# A Minibinder on a RimJ/RimL Family N-Acetyltransferase, Contact by Contact

The target is a RimJ/RimL family protein N-acetyltransferase from Bacillales; the sequence may be one domain of it.

Target sequence: MSTTSKLTGKHIYLRPLELKDAALMAHSINNDEEGRRLTGTHKVFTETDIERAIEAFSQDPSRVDFGIVRREDDRLIGDIVLNEISAINRDAGMRVALFDKFTGKGHGTEAIQLMLEYGFGILNLHRVDLEVYSINPRAIHVYEKIGFKKEGVKRQNWYYNHEYYDTVLMSILEDEYRERYVEQ

The binder is a minibinder of 68 residues.

Starting binder sequence: MNQTNYRDSLLSDLLLFSFSEELLEEIAETGETDPDGAAERFADAHEFDPYQAHKFKFRFRVQYALAQ

Predicted structure:
Amino acid sequence: MSTTSKLTGKHIYLRPLELKDAALMAHSINNDEEGRRLTGTHKVFTETDIERAIEAFSQDPSRVDFGIVRREDDRLIGDIVLNEISAINRDAGMRVALFDKFTGKGHGTEAIQLMLEYGFGILNLHRVDLEVYSINPRAIHVYEKIGFKKEGVKRQNWYYNHEYYDTVLMSILEDEYRERYVEQ
Amino acid sequence: MNQTNYRDSLLSDLLLFSFSEELLEEIAETGETDPDGAAERFADAHEFDPYQAHKFKFRFRVQYALAQ
Repeated sequence: MSTTSKLTGKHIYLRPLELKDAALMAHSINNDEEGRRLTGTHKVFTETDIERAIEAFSQDPSRVDFGIVRREDDRLIGDIVLNEISAINRDAGMRVALFDKFTGKGHGTEAIQLMLEYGFGILNLHRVDLEVYSINPRAIHVYEKIGFKKEGVKRQNWYYNHEYYDTVLMSILEDEYRERYVEQ
Repeated sequence: MNQTNYRDSLLSDLLLFSFSEELLEEIAETGETDPDGAAERFADAHEFDPYQAHKFKFRFRVQYALAQ
């Protein structure tokens, strides 16, 4: 098995998810009370369940799943994913999540920048897109600083805490990425 | 609500993976010959919203193809 593809940043690095990550991942998702409530989830995921998923995801050519690892102590602090990768359209969706106690230190921004480097440079993508709820203006601001542009809105498609919120659609194209980060 | 989109999250991915495994087992046990139709009926039976149903059918199609 290839053990390559470690993407190193200043404070974090990205690596493929490994079976050893399953214990922490299981703990994180089984204790995510709000996420379980919003999805109606009653299943308790075992480490074996997570290990099978990690292996299946690694064999799926339509996705790339990286763990976000903090360099100072080699601790897994979150994950970042490209999904629904289309070879014909040369595009993919992206999501990023850090465990709560690791947010607010620029690690998410760094992880996104490394993933864009991978997506545009290694996977030869033309476009990367994402969705973010309008209730989360901080995330929208981070994406804009990275170079994502708003391209649309799914109006009032999420009901939360007695209010309706939008889903903001954002994307970055390969020429925009190169102009910003490569062709200085 | 930090950066979490529960419709597109690790939890959601794991749930859809688990459901896809369940459907693959049902197909193997019953000899079902229309996997796309089975996925549609499964999504309906579980009352997936349109977003979940799309993600489930995509996930299942990949897993079904890999199992062949």

## The site

The target offers a greasy patch, including Met25, Ile29, Leu38, Phe45, Ile50, Ala53, Ala56 and Phe57, ringed by charge: Arg36, Arg52, Arg63 and Arg95 against Asp32, Asp60, Glu84 and Glu131. The starting binder covers it with an N-terminal loop, helix 1 and helix 3. Every structure here is a model, and every effect on binding is a computed interface score, not a laboratory result. Each trial altered the best design so far, and its mutations were kept only if the prediction improved.

## The N-terminal loop and the face of helix 1

Trial 1 combined N2Y and Y6P, both in the binder's loop. Introducing them was predicted to raise binding to the target, so both were kept. Asn2 had hydrogen-bonded to the target's Asp100; Tyr2 lay against Asp100 and paired backbone to backbone with Leu98. Tyr6 had covered Glu34, Gly35 and Leu38, whereas Pro6 touched Leu38, Tyr133 and Trp158. The binder's Thr4 also gained contacts with Arg95 and Val96. A better-seated loop may explain the gain, but the two mutations cannot be separated.

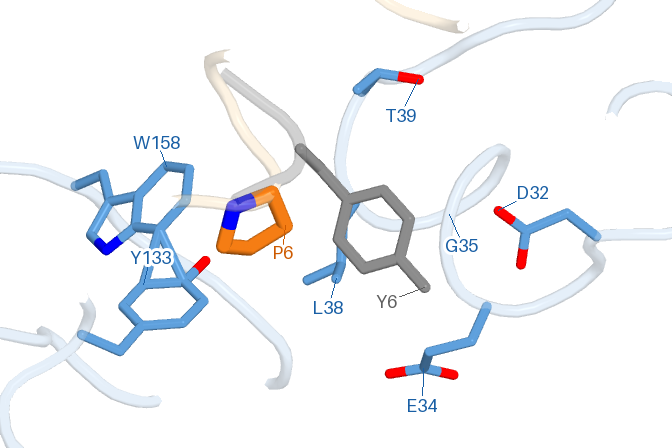
Y6P beside the target's Leu38, Tyr133 and Trp158, with the old side chain in gray, the new one in orange and the target in blue. Each close-up shows one of several predicted models, with close polar atoms joined by dashes; some don't hold up in repeat predictions, and the text doesn't count them.

Trial 2 combined P6V in the loop with D13N on helix 1. Upon these changes, the complex was predicted to form less readily, and neither was kept. Val6 held the same three target residues as Pro6. Asp13, however, had made salt bridges with the target's Arg63 and Arg95, and Asn13 only grazed them. Losing a negative charge between two arginines is the likelier cause, though the mutations came together.

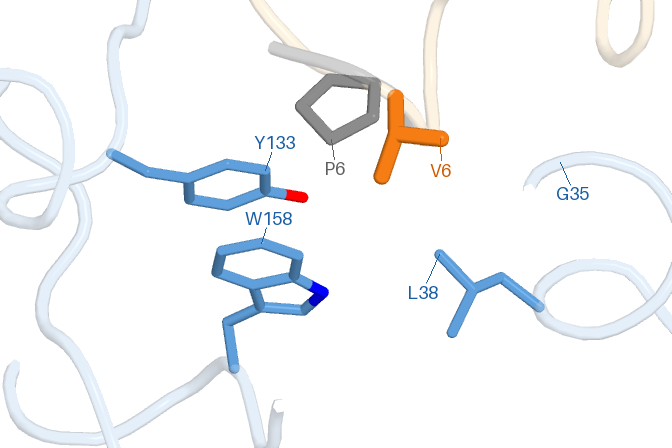
P6V beside the target's Leu38, Tyr133 and Trp158.

Trial 3 combined N5R in the loop with L15F on helix 1. All told, this variant was predicted to bind the target more weakly, and the best design so far stood. Arg5 exchanged a hydrogen bond to the target's Glu131 for a salt bridge and reached Val132, Tyr133 and Thr167 as well. Phe15 settled on Thr41, which Leu15 had touched only lightly. These contacts look like gains, so they do not explain the result.

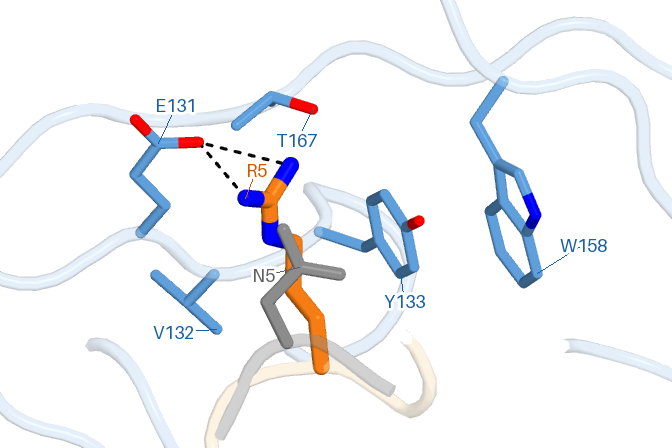
N5R beside the target's Glu131, Tyr133 and Thr167.

Trial 4 made one mutation, S12K, on helix 1. In this variant, recognition of the target was predicted to be poorer, and Ser12 stayed. The serine had brushed the target's Thr39; the lysine lay more fully against it, while the binder's Asp8 lost its packing on Arg95. Lysine probably gained little here because its charge found no opposite partner.

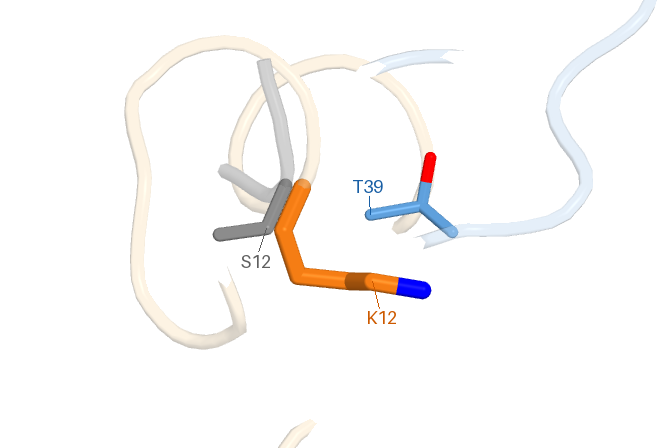
S12K beside the target's Thr39.

## Helix 3 at Glu84, and helix 1 over the greasy patch

Trial 5 made one mutation, H54R, on helix 3. Introducing it was predicted to raise binding to the target, and Arg54 was carried forward. His54 had hydrogen-bonded to the target's Glu84; Arg54 formed a salt bridge with it. A firmly positive side chain plausibly suits this acidic residue better, and no second mutation clouds the comparison.

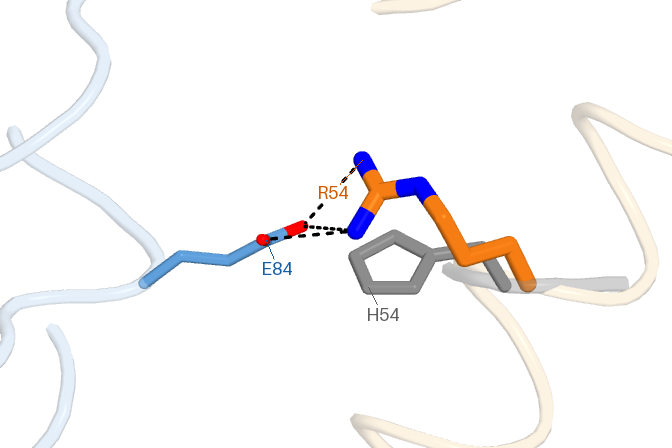
H54R beside the target's Glu84.

Trial 6 combined N5M in the loop with L10V on helix 1. Upon these changes, the complex was predicted to form less readily, and both were dropped. Met5 still covered the target's Glu131 and Tyr133 but lost the hydrogen bonds Asn5 had made to them. Leu10 had rested on Met25 and Ile29; the shorter Val10 kept only Ile29. Either loss, of polarity or of bulk, could have contributed.

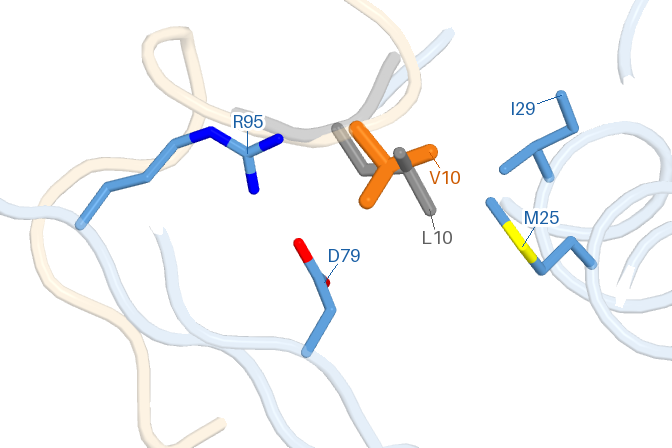
L10V beside the target's Met25 and Ile29.

Trial 7 combined L11A and F17Y, both on helix 1. All told, this variant was predicted to bind the target more weakly, and it was not adopted. Tyr17 kept all of Phe17's neighbors: the target's Arg52, Ala53, Ala56 and Phe57. Leu11 had packed against Ile29, Gly35, Arg36 and Phe45, where Ala11 made only slight contact. The lost bulk at position 11 is the clearer suspect, though an effect of the tyrosine cannot be excluded.

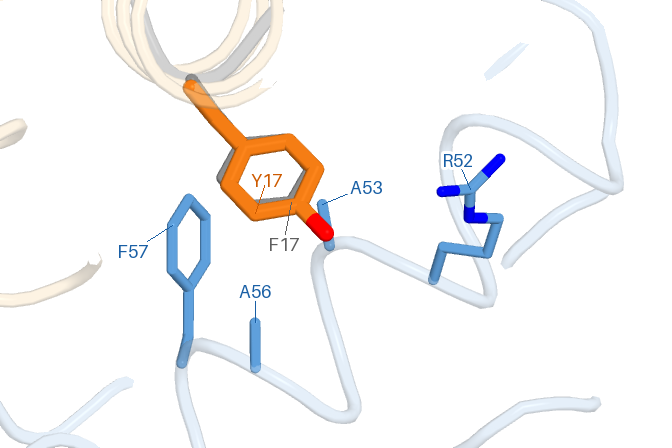
F17Y beside the target's Arg52, Ala53, Ala56 and Phe57.

Trial 8 combined M1R, at the start of the loop, with L11D on helix 1. In this variant, recognition of the target was predicted to be poorer, and Met1 and Leu11 remained. Residue 1 touched the target only lightly before and after. Asp11 kept Ile29 but lost Gly35, Arg36 and Phe45, and it sat near the like-charged Asp32. A negative charge in place of a greasy side chain is a likely cause.

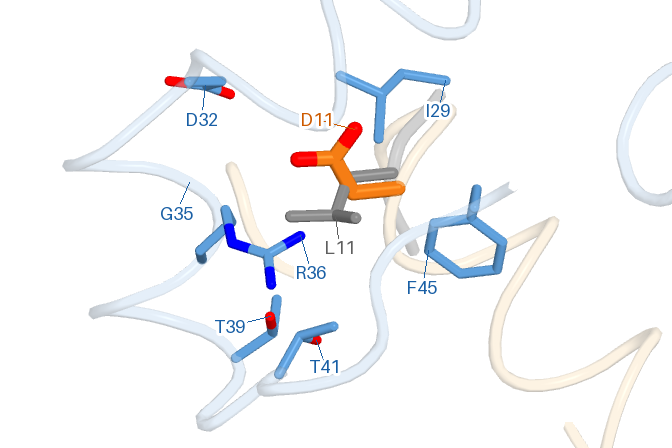
L11D beside the target's Ile29, Asp32, Arg36 and Phe45.

## The loop at Val96 and helix 3 at Phe57

Trial 9 combined Q3L in the loop with R59M on helix 3. Introducing them was predicted to raise binding to the target, and both were kept. Gln3 had made only loose contacts; Leu3 packed on the target's Val96, and its backbone hydrogen-bonded to Tyr143. Met59 still covered Phe57, as Arg59 had, but no longer brought a positive charge near Arg63. Both changes fit their surroundings, and the credit cannot be divided.

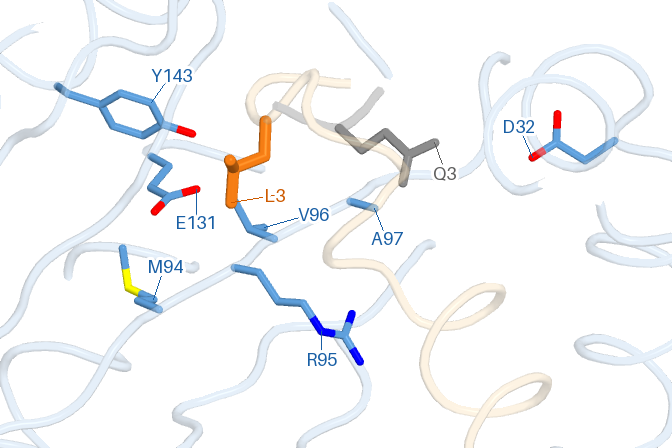
Q3L beside the target's Val96 and Tyr143.

Trial 10 combined F17I on helix 1 with F58M on helix 3. Upon these changes, the complex was predicted to form far less readily, so both phenylalanines stayed. Ile17 held the target's Ala53, Ala56 and Phe57 but lost Arg52. Met58 held Glu84 but lost Ser62, and the binder's Met59 came away from Phe57. Replacing two broad aromatic rings at once probably loosened the packing.

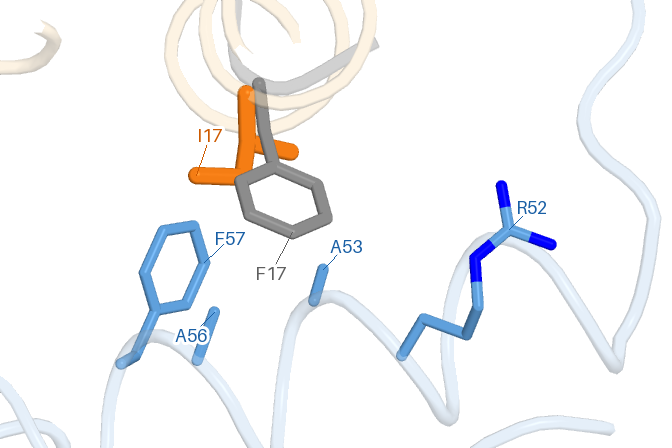
F17I beside the target's Arg52, Ala53, Ala56 and Phe57.

## Position 10 at Met25, and the loop beside it

Trial 11 combined M1Y in the loop with L10W on helix 1. All told, this variant was predicted to bind the target about as strongly as before, so the best design so far was unchanged. Tyr1 paired its backbone with the target's Leu98 and lay on Lys101. Trp10 spread from Met25 to Leu17, Ile29, Ile50, Ala53, Ile54, Phe57 and Asp79. Meanwhile, the binder's Asp8 lost its hydrogen bond to Asn83. Why so much new contact brought no gain is unclear.

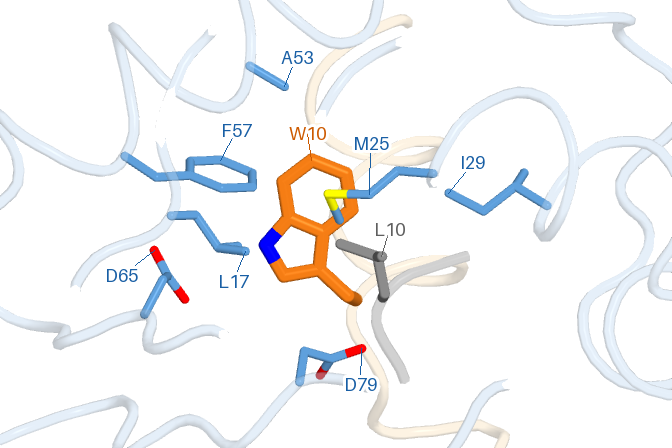
L10W beside the target's Leu17, Met25, Ala53 and Phe57.

Trial 12 combined Y2N and P6Y, returning both loop positions to their starting residues. In this variant, recognition of the target was predicted to be essentially intact, and Tyr2 and Pro6 were retained. Both Tyr2 and Asn2 touched the target only lightly. Tyr6 covered Gly35 and Leu38, giving up Pro6's contact with Tyr133. The binder's Arg7 gained a hydrogen bond to the backbone of Asn157, while Asp8 lost its salt bridge with Arg95. These shifts may have offset one another.

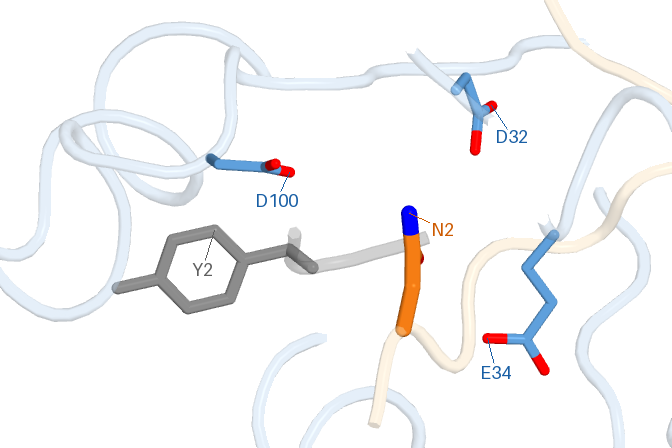
Y2N beside the target's Asp32, Glu34 and Asp100, with the old binder laid onto the new pose.

Trial 13 combined L3M in the loop with L10F on helix 1. Introducing them was predicted to leave binding to the target nearly unchanged, and neither was carried forward. Met3 kept Val96 and the backbone hydrogen bond to Tyr143, adding Gly108. Phe10 kept Met25 and added Leu17, Ile50 and Phe57. All four side chains are greasy, which may be why the exchange was tolerated.

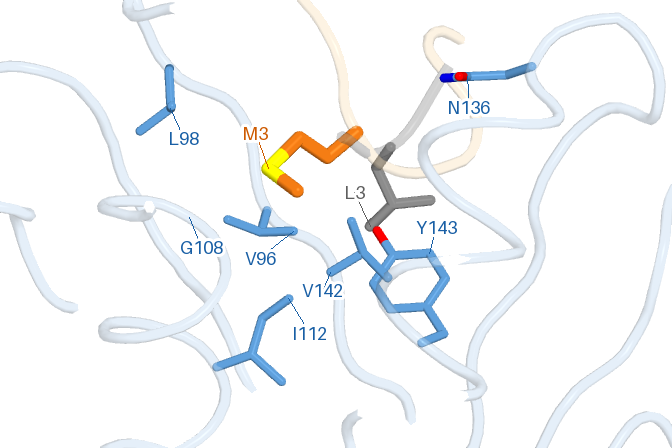
L3M beside the target's Val96, Gly108 and Tyr143.

Trial 14 combined P6D in the loop with M59I on helix 3. Upon these changes, the complex was predicted to form less readily, and both were rejected. Asp6 still touched the target's Leu38 and Tyr133 but sat near the like-charged Glu34. Ile59 lost Met59's steady contact with Phe57. Repulsion and lost packing are both plausible causes.

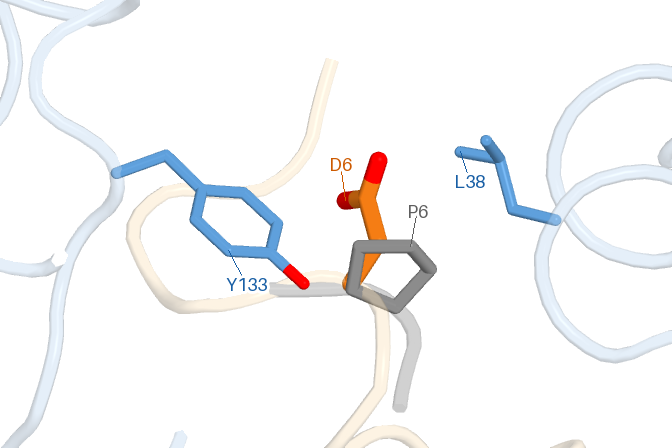
P6D beside the target's Leu38 and Tyr133.

Trial 15 combined L10M and L15M, both on helix 1. All told, this variant was predicted to bind the target about equally well, and the leucines stayed. Met10 held Met25 and added Asp79, while Met15 kept Thr41. Methionine is close to leucine in size and greasiness, which fits the small effect.

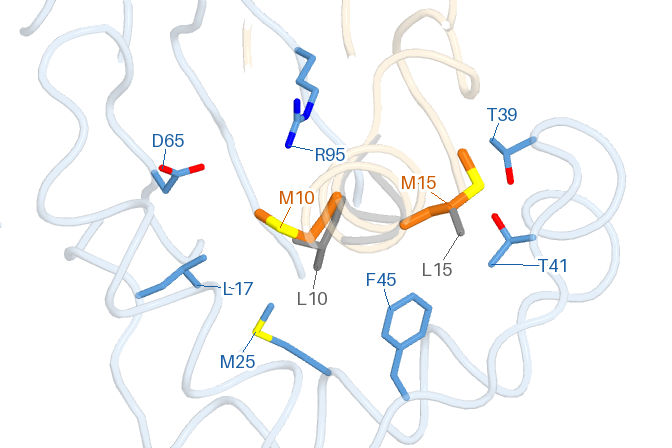
L10M and L15M beside the target's Met25, Thr41 and Asp65.

## The outer side of helix 3

Trial 16 combined F58Q and L66M, both on helix 3. In this variant, recognition of the target was predicted to be poorer, and neither was adopted. Gln58 kept Glu84 but lost Ser62; Met66 kept Gln59 but lost Asp60. Swapping an aromatic ring for a polar chain may have hurt, but the two losses cannot be told apart.

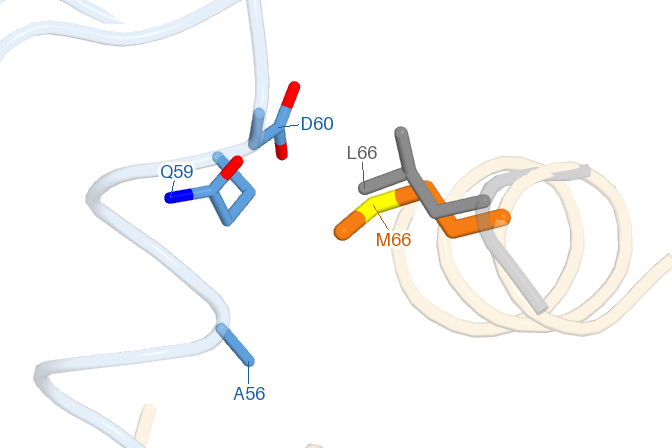
L66M beside the target's Gln59 and Asp60.

The overall best design was therefore the one reached in trial 9, carrying N2Y, Q3L, Y6P, H54R and R59M. Its predicted binding was far better than the starting design's.

Final binder sequence: MYLTNPRDSLLSDLLLFSFSEELLEEIAETGETDPDGAAERFADAHEFDPYQARKFKFMFRVQYALAQ

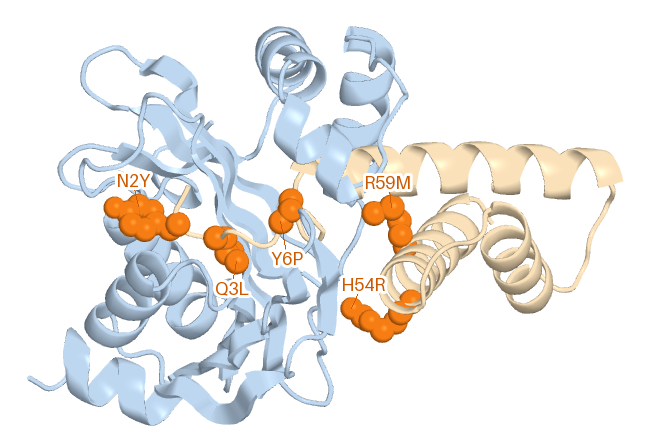
The whole final complex, with the target in pale blue, the binder in pale orange and the side chains that differ from the start as orange spheres.

## What this target wants from a binder

The predictions favor a greasy helix 1. Position 11 wants leucine's bulk: alanine and aspartate both accompanied weaker predicted binding. Position 17 favors phenylalanine, although its replacements were never tested alone. Position 10 tolerated tryptophan, phenylalanine and methionine; valine fared worse, but alongside N5M.

Charge should be matched to its neighbors. Arginine at 54, facing the target's Glu84, has the clearest support because it was tested alone. Aspartate at 13, between Arg63 and Arg95, is probably worth keeping. Lysine at 12 is best avoided.

On helix 3, the predictions favor phenylalanine at 58 and methionine at 59, both with the doubt of paired mutations. In the loop, leucine or methionine suits position 3, and asparagine at 5 outperformed variants carrying arginine or methionine. Position 6 accepted proline or tyrosine, while aspartate near Glu34 looks unwise.

Finally, more contacts did not reliably mean stronger predicted binding: N5R with L15F gained several and still fared worse.